# Designing a nanobody against FliT

The target is the bacterial flagellar protein FliT: MAKSLVETLLDDFWLLSLSLEQALEHDDWDQVIGLLQRREEVLRTLECLEPDPAWLPKLRRAMEADMRCQELIQRKQRALLLELEEETQQRRCSEHYRPLPLEPPSHFEGEG

The starting nanobody, numbered sequentially along its chain, is: QVQLQESGGGLVQPGGSLRLSCAASGFSISDSLLSWVRQAPGKGLEVVSDIFVGDGSSYYADSVRGRFTISRDNAKNTLYLQMNSLKPEDTAVYYCAKIDIANLRRSFGYRGPGTQVTVSS

A model of the two together, with the target as the first chain:
């Protein structure tokens, strides 16, 4: 039997989620944005069809892939927030304390 | 607004039991696939069990089959996971998640904040 539209859409959503996972792992944010948009288009198309419990095995597989993507996104968002907090704290310290021209702290290799 | 809230985790000895609850708000669970998903320390996510509320069909991962029982109470809009014969390997944060097959765009990406289960002697 030919693959139905529903089976194609469910397979596409799963494959897009695997691709999204790879793009996230490689920090390819242009691809991440495109893949999220394509995933949403697939879901919009599925919502126009009559829901059927026969979808569940493919939906379960897709949920597992999506949750891995969510974990990656949350991890990367947390890392970015931490970097921004560190930069903001460094800026506040720099703006508040400006070293005199005598001896700026520039040495990274100290014995103490 | 769709919200899922887990509760019932805690510290338990091996062989013990816990019952997790997931209260749902902002949607009816009657047309949803509801899942329990766990993440052990340093590991990826694992679907532990799910139930399609429409026909009551359920799934269990091999690692928990025979020990865990998924159930729901449609009137309370609540999903349950009864966990018996707990092992140290069951130590994880447990999340509930949903797929509403009538509203798929609002299904993916939604999960509760999780509840910690620790099995230790």
């Amino acid at each position: 039997m030919a693959k139905s539209l529903v089976e194609t859409l469910l397979d596409d959503f799963w494959l897009l989620s695997l691709s999204l996972e790879q793009a996230l792992e490689h920090d390819d944010w242009d691809q991440v944005i495109g893949l999220l948009q394509r995933r949403e288009e697939v879901l919009r198309t599925l919502e126009c069809l009559e829901p059927d419990p026969a979808w569940l095995p493919k939906l379960r597989r897709a949920m597992e892939a999506d949750m891995r993507c969510q974990e990656l996104i949350q991890r990367k968002q947390r890392a970015l927030l931490l970097e921004l907090e560190e930069e903001t704290q460094q800026r506040r310290c720099s703006e508040h304390y400006r070293p005199l021209p005598l001896e700026p702290p520039s040495h990274f290799e100290g014995e103490g | 607004q769709v919200q899922l809230q887990e509760s019932g985790g805690g510290l338990v000895q091996p062989g013990g039991s816990l019952r997790l609850s997931c209260a749902a708000s902002g949607f009816s669970i009657s047309d949803s696939l509801l899942s329990w998903v766990r993440q052990a320390p340093g590991k990826g996510l694992e679907v532990v069990s799910d139930i399609f509320v429409g026909d009551g069909s359920s799934y269990y991962a091999d690692s928990v089959r025979g020990r865990f029982t998924i159930s729901r109470d449609n009137a309370k809009n609540t999903l349950y996971l009864q966990m018996n014969s707990l092992k140290p390997e069951d130590t994880a944060v447990y999340y509930c998640a949903k797929i509403d097959i009538a509203n798929l765009r609002r299904s993916f990406g939604y999960r509760g904040p999780g509840t910690q289960v620790t099995v230790s002697s």

All structures and effects on binding described here are computed, not measured.

## CDR3 and the target helices

Step 1 is N103H+R105E. Binder N103 grazes target E47, while R105 forms a salt bridge with E47 and lies against target E40, L43 and R44. The variant is a poorer predicted binder than its parent, the starting design. It cannot be placed reliably on FliT, plausibly because a glutamate is repelled by E40 and E47.

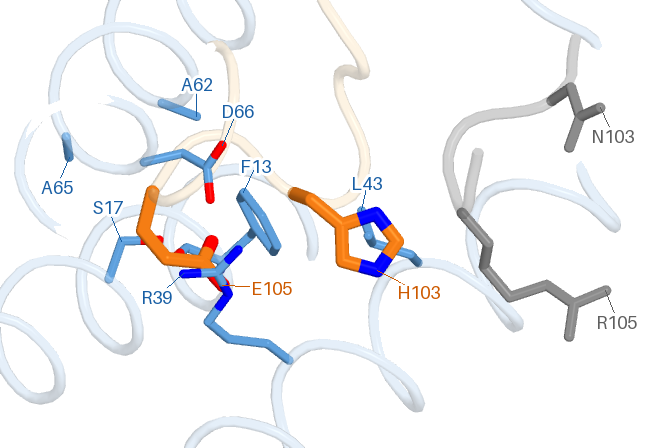
N103H+R105E is laid onto the parent's pose, with old side chains gray, new ones orange and target residues, including F13, L43 and D66, blue. These views use one predicted model apiece and draw its polar contacts as dashes; the text counts only contacts that most of the models share.

Step 2 is G54R+N103S+G109A. G54 has no stable partner, N103 grazes target E47, and the G109 backbone hydrogen-bonds to target D66. This variant comes out ahead in the prediction and becomes the parent. The binder shifts: S103 meets target M63, I101 reaches target L46, and L104 gains target F13 and A62. R54 and A109 make no lasting contact, and binder S35, V37 and V47 lose theirs. Better hydrophobic seating of CDR3 may explain the gain, but no single mutation can take the credit.

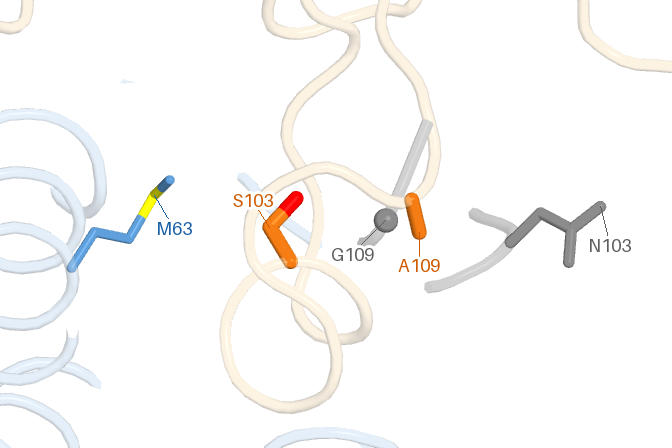
N103S+G109A is shown near target M63, with the old binder laid onto the new pose.

Step 3 is I101Y+L104S+R105W. I101 touches target L46, E47 and W55; L104 sits among target F13, L43, L59, A62 and M63; R105 pairs with target E40 and E47. The variant scores below the parent. In a shifted pose, Y101 adds target P51, but S104 disengages and W105 only brushes E40. Losing both the leucine's packing and the salt bridges probably outweighs the added contacts.

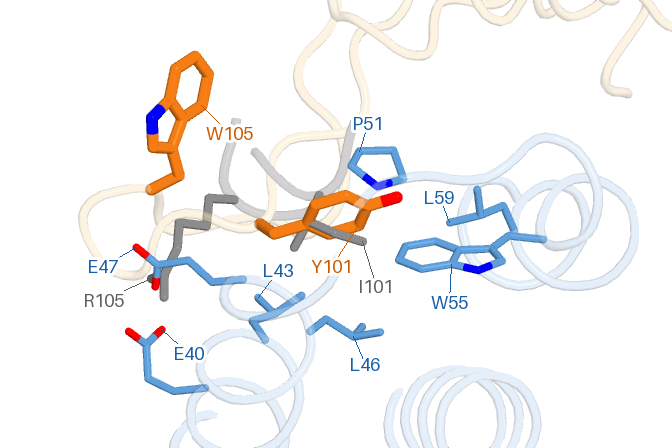
I101Y+R105W is shown with target residues including E40, E47, P51 and W55.

## CDR1, CDR2 and the neighbouring CDR3

Step 4 is D31N+F52S. D31 in CDR1 has no regular partner, while F52 in CDR2 rests on target P53 and L56. The pair is predicted to be deleterious. No dependable pose emerges, but serine is probably too small and polar to cover that nonpolar patch.

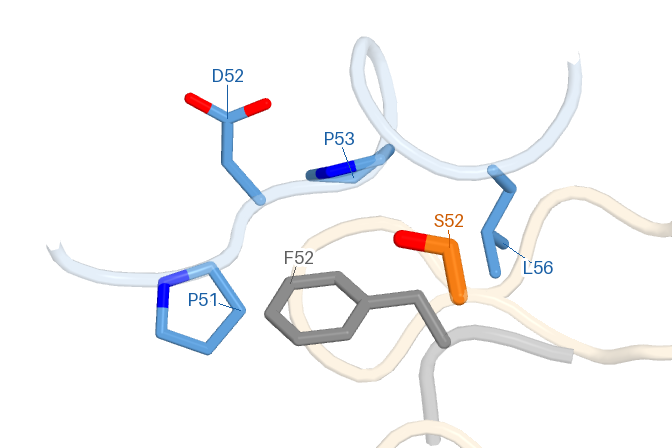
F52S is laid onto the parent's pose beside target P51, D52, P53 and L56.

Step 5 is L33A+S107G. L33 in CDR1 contacts target L56, and S107 in CDR3 skims target D66 and M67. The variant is predicted to bind more tightly and becomes the parent. A33 still reaches L56, G107 lightly touches target M63, and binder I99 loses target L59. These contacts do not explain the gain, though smaller residues may let the loops settle more easily.

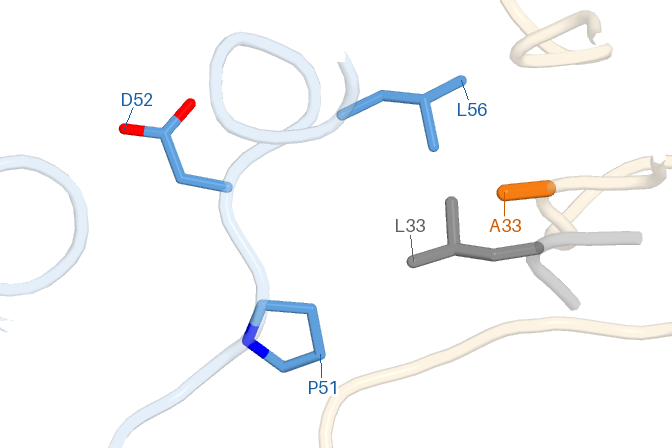
L33A is shown with target P51, D52 and L56.

Step 6, F52R+L104F, replaces the ring on target P53 and the leucine among target F13, L43, L59, A62 and M63. It scores far below the parent. The model finds no convincing placement. Phenylalanine may crowd the leucine's site, and arginine brings charge to a nonpolar contact.

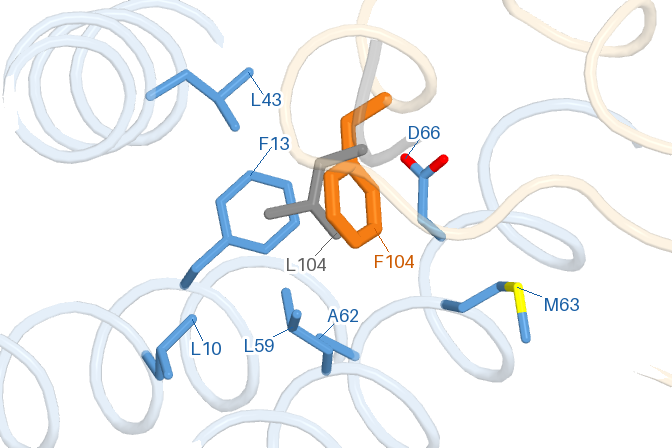
L104F is shown amid target residues including F13, L43, L59 and M63.

Step 7 is A33L+F52S+D100S. A33 touches target L56, F52 rests on target P53, and D100 in CDR3 grazes target L59. The variant comes out behind in the prediction. L33 now meets P53, which S52 hardly reaches, while S100 keeps a slight contact with L59. As in step 4, the missing ring is a plausible cause, though restoring the leucine may also matter.

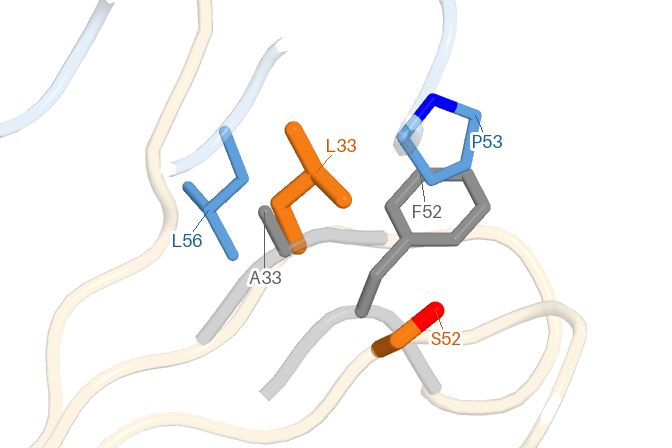
A33L+F52S is shown against target P53 and L56.

## Along the CDR3 loop

Step 8 is D100G+R106N. D100 only skims target L59, and R106 has no consistent contact. The result is a better predicted binder and becomes the parent. G100 lightly touches target W55 and L59, N106 stays unengaged, and binder I101 loses W55. The contacts offer no clear reason; removing a charge near hydrophobic residues or freeing the backbone might help.

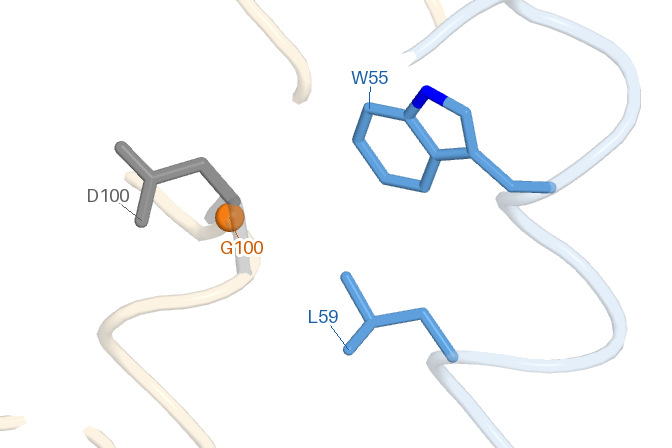
D100G is shown beside target W55 and L59.

Step 9 is A33E+R105N. A33 lies against target L56, while R105 forms salt bridges with target E40 and E47 and leans on target L43. The variant is predicted to bind much more weakly. Its position on FliT is uncertain. Asparagine cannot form the salt bridges, and glutamate would put a charge beside L56, so either mutation could be costly.

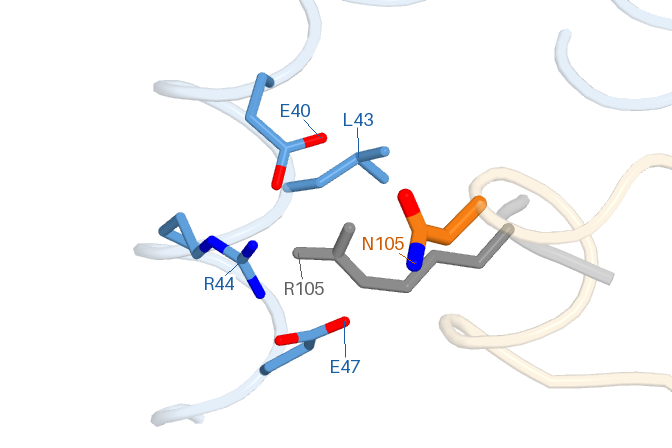
R105N is shown with target E40, L43, R44 and E47.

Step 10 is I99Y+F108W. Both old residues contact target M63, and F108 also touches target M67. The variant scores below the parent. Y99 trades M63 for target L56, L59 and R60, with a hydrogen bond to the R60 backbone, and binder D50 loses L56. W108 keeps both methionines. The larger side chains may fit less well despite the new bond.

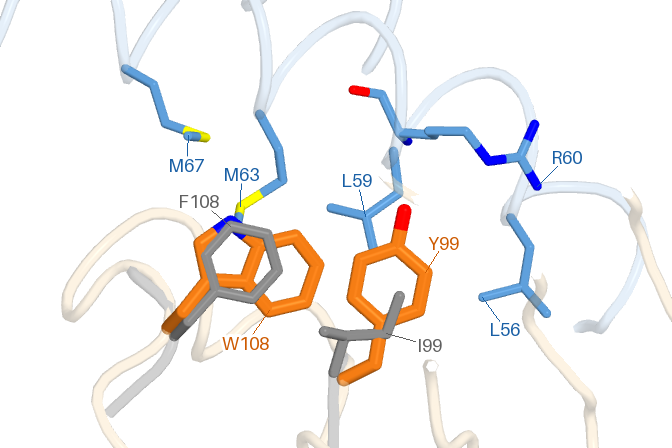
I99Y+F108W is shown with target L56, L59, R60, M63 and M67.

Step 11 is S103F+R105L. S103 sits against target M63, and R105 pairs with target E40 and E47. The combination is predicted to be strongly deleterious. F103 retains M63, and L105 lies along target L43, R44 and E47 without salt bridges. Binder A33, L104 and F108 lose some packing, although contacts appear elsewhere. Lost charge pairing is a likely cause, perhaps compounded by bulk at 103.

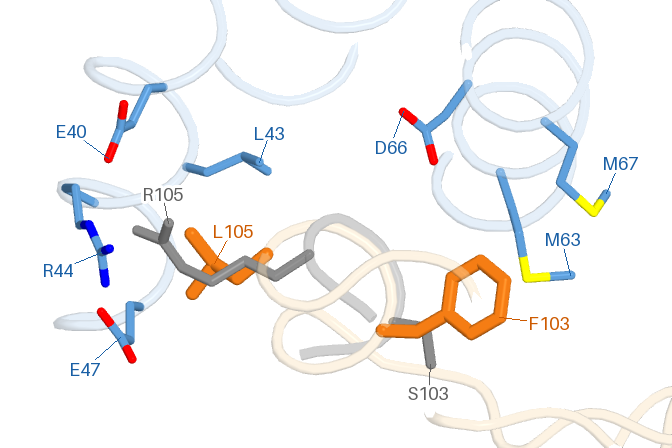
S103F+R105L is shown with target residues including E40, E47 and M63.

Step 12 is L34M+I101G. L34 in CDR1 makes no lasting contact, whereas I101 rests against target L46. The variant falls far behind in the prediction. M34 remains off the interface, and G101 only brushes target L46 and E47. Glycine probably sacrifices useful packing and loosens the loop, though M34 could also disturb the nanobody's fold.

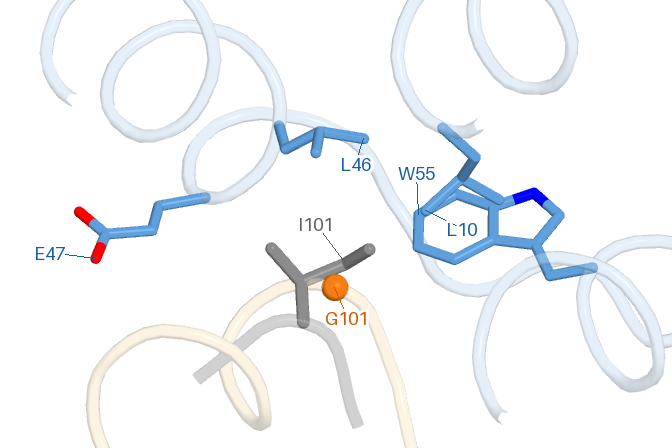
I101G is shown with target L10, L46, E47 and W55.

## CDR2 and CDR3 across the hydrophobic face

Step 13 is V53G+G100S+I101F. V53 in CDR2 has no stable partner, G100 skims target W55 and L59, and I101 contacts target L46. This is a poorer predicted binder than the parent. F101 spreads over target V6, L10, L46, L49, P51, W55 and L59, while G53 grazes target P53 and S100 grazes L59. The broader contact does not explain the loss, which could come from strain or from the accompanying mutations.

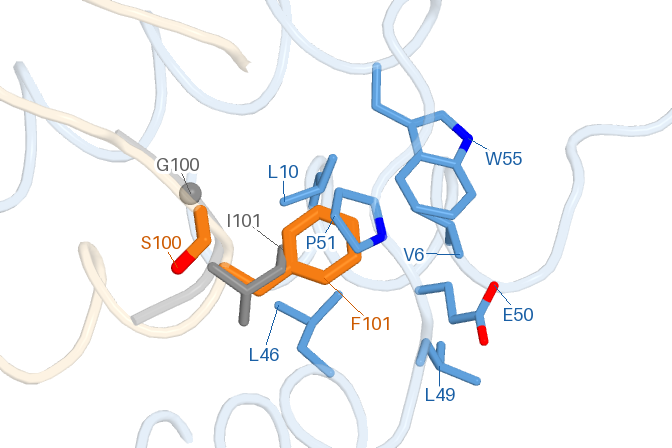
G100S+I101F is shown with target residues including V6, L10, L46 and W55.

Step 14, R105I+F108G, replaces the arginine paired with target E40 and E47 and the ring on target M63 and M67. The variant is predicted to bind far more weakly. The binder moves, I105 touches target L43 and E47 without charge pairing, and G108 loses hold of the target. Two useful interactions seem to disappear together.

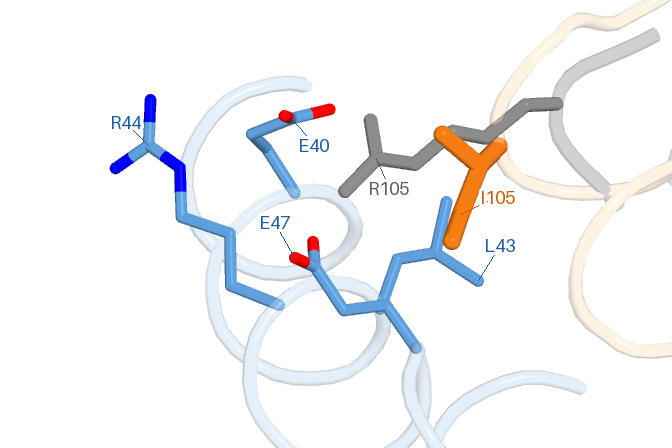
R105I is shown beside target E40, L43, R44 and E47.

Step 15 is Y59K+L104W. Binder Y59 in CDR2 lies against target R60, and L104 occupies the hydrophobic site around target F13, L43 and M63. The variant scores far below the parent. No trustworthy complex results. Tryptophan may be too large for the site, and lysine may be repelled by R60.

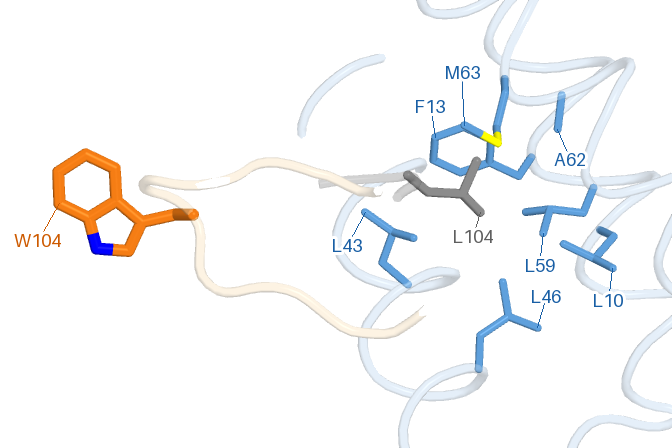
L104W is laid onto the parent's pose among target residues including F13, L43, L59 and M63.

Step 16 is V53G+S58T+G107P. Neither V53 nor S58 in CDR2 holds a target contact, and G107 grazes target M63. The variant is a much poorer predicted binder. G53 and T58 stay unengaged, P107 skims target D66 and M67, and binder F108 loses M63. Proline's rigid backbone may displace the neighbouring ring.

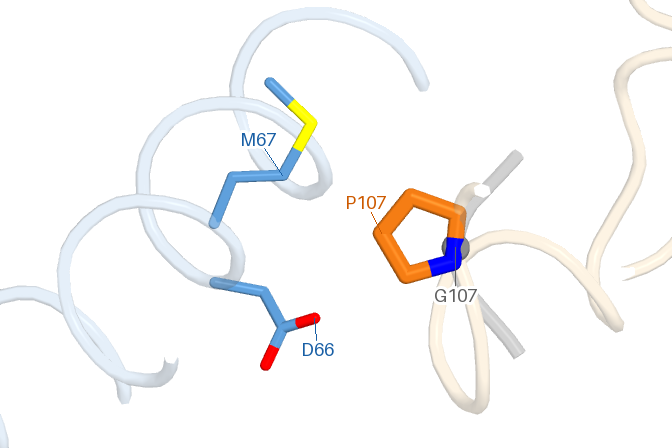
G107P is shown near target D66 and M67.

## The whole interface

The best design comes from step 8 and carries L33A+G54R+D100G+N103S+R106N+S107G+G109A. It scores far above the start, and its interface is predicted with moderate confidence.

Its sequence is: QVQLQESGGGLVQPGGSLRLSCAASGFSISDSALSWVRQAPGKGLEVVSDIFVRDGSSYYADSVRGRFTISRDNAKNTLYLQMNSLKPEDTAVYYCAKIGIASLRNGFAYRGPGTQVTVSS

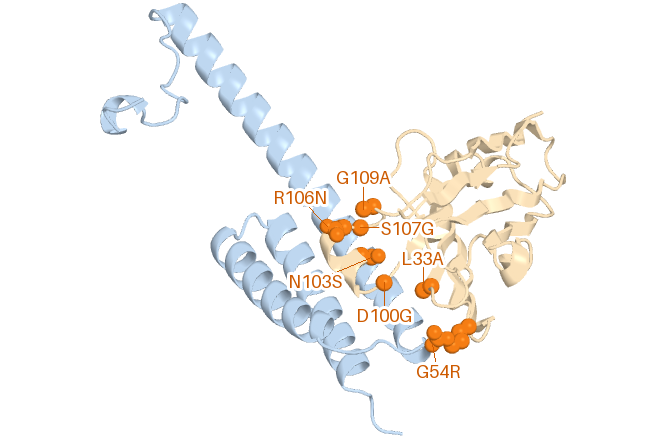
The final complex is shown with the target pale blue, the binder pale orange and side chains that differ from the start as orange spheres.

Because every step combines mutations, preferences at single positions remain inferences. The predictions favor a binder centred on CDR3, with a medium-sized aliphatic residue, L104, among target F13, L43, L59, A62 and M63, and a long positive one, R105, reaching target E40 and E47. Around them, hydrophobic I101 covers target L46, I99 and small S103 meet target M63, and aromatic F108 spans target M63 and M67.

Outside CDR3, they favor the F52 ring on target P53 and a small A33 against target L56, with binder D50 and Y59 supplying an acid and a ring for target R60. Glycines at binder positions 100 and 107 appear to suit the loop.

The predictions argue against removing the charge at binder position 105, placing serine or a large aromatic at 104, stripping the side chains at 52, 101 or 108, and putting proline at 107. Extra bulk is no sure gain either: variants with aromatics at 99 or 101 touch more of FliT yet score below their parents.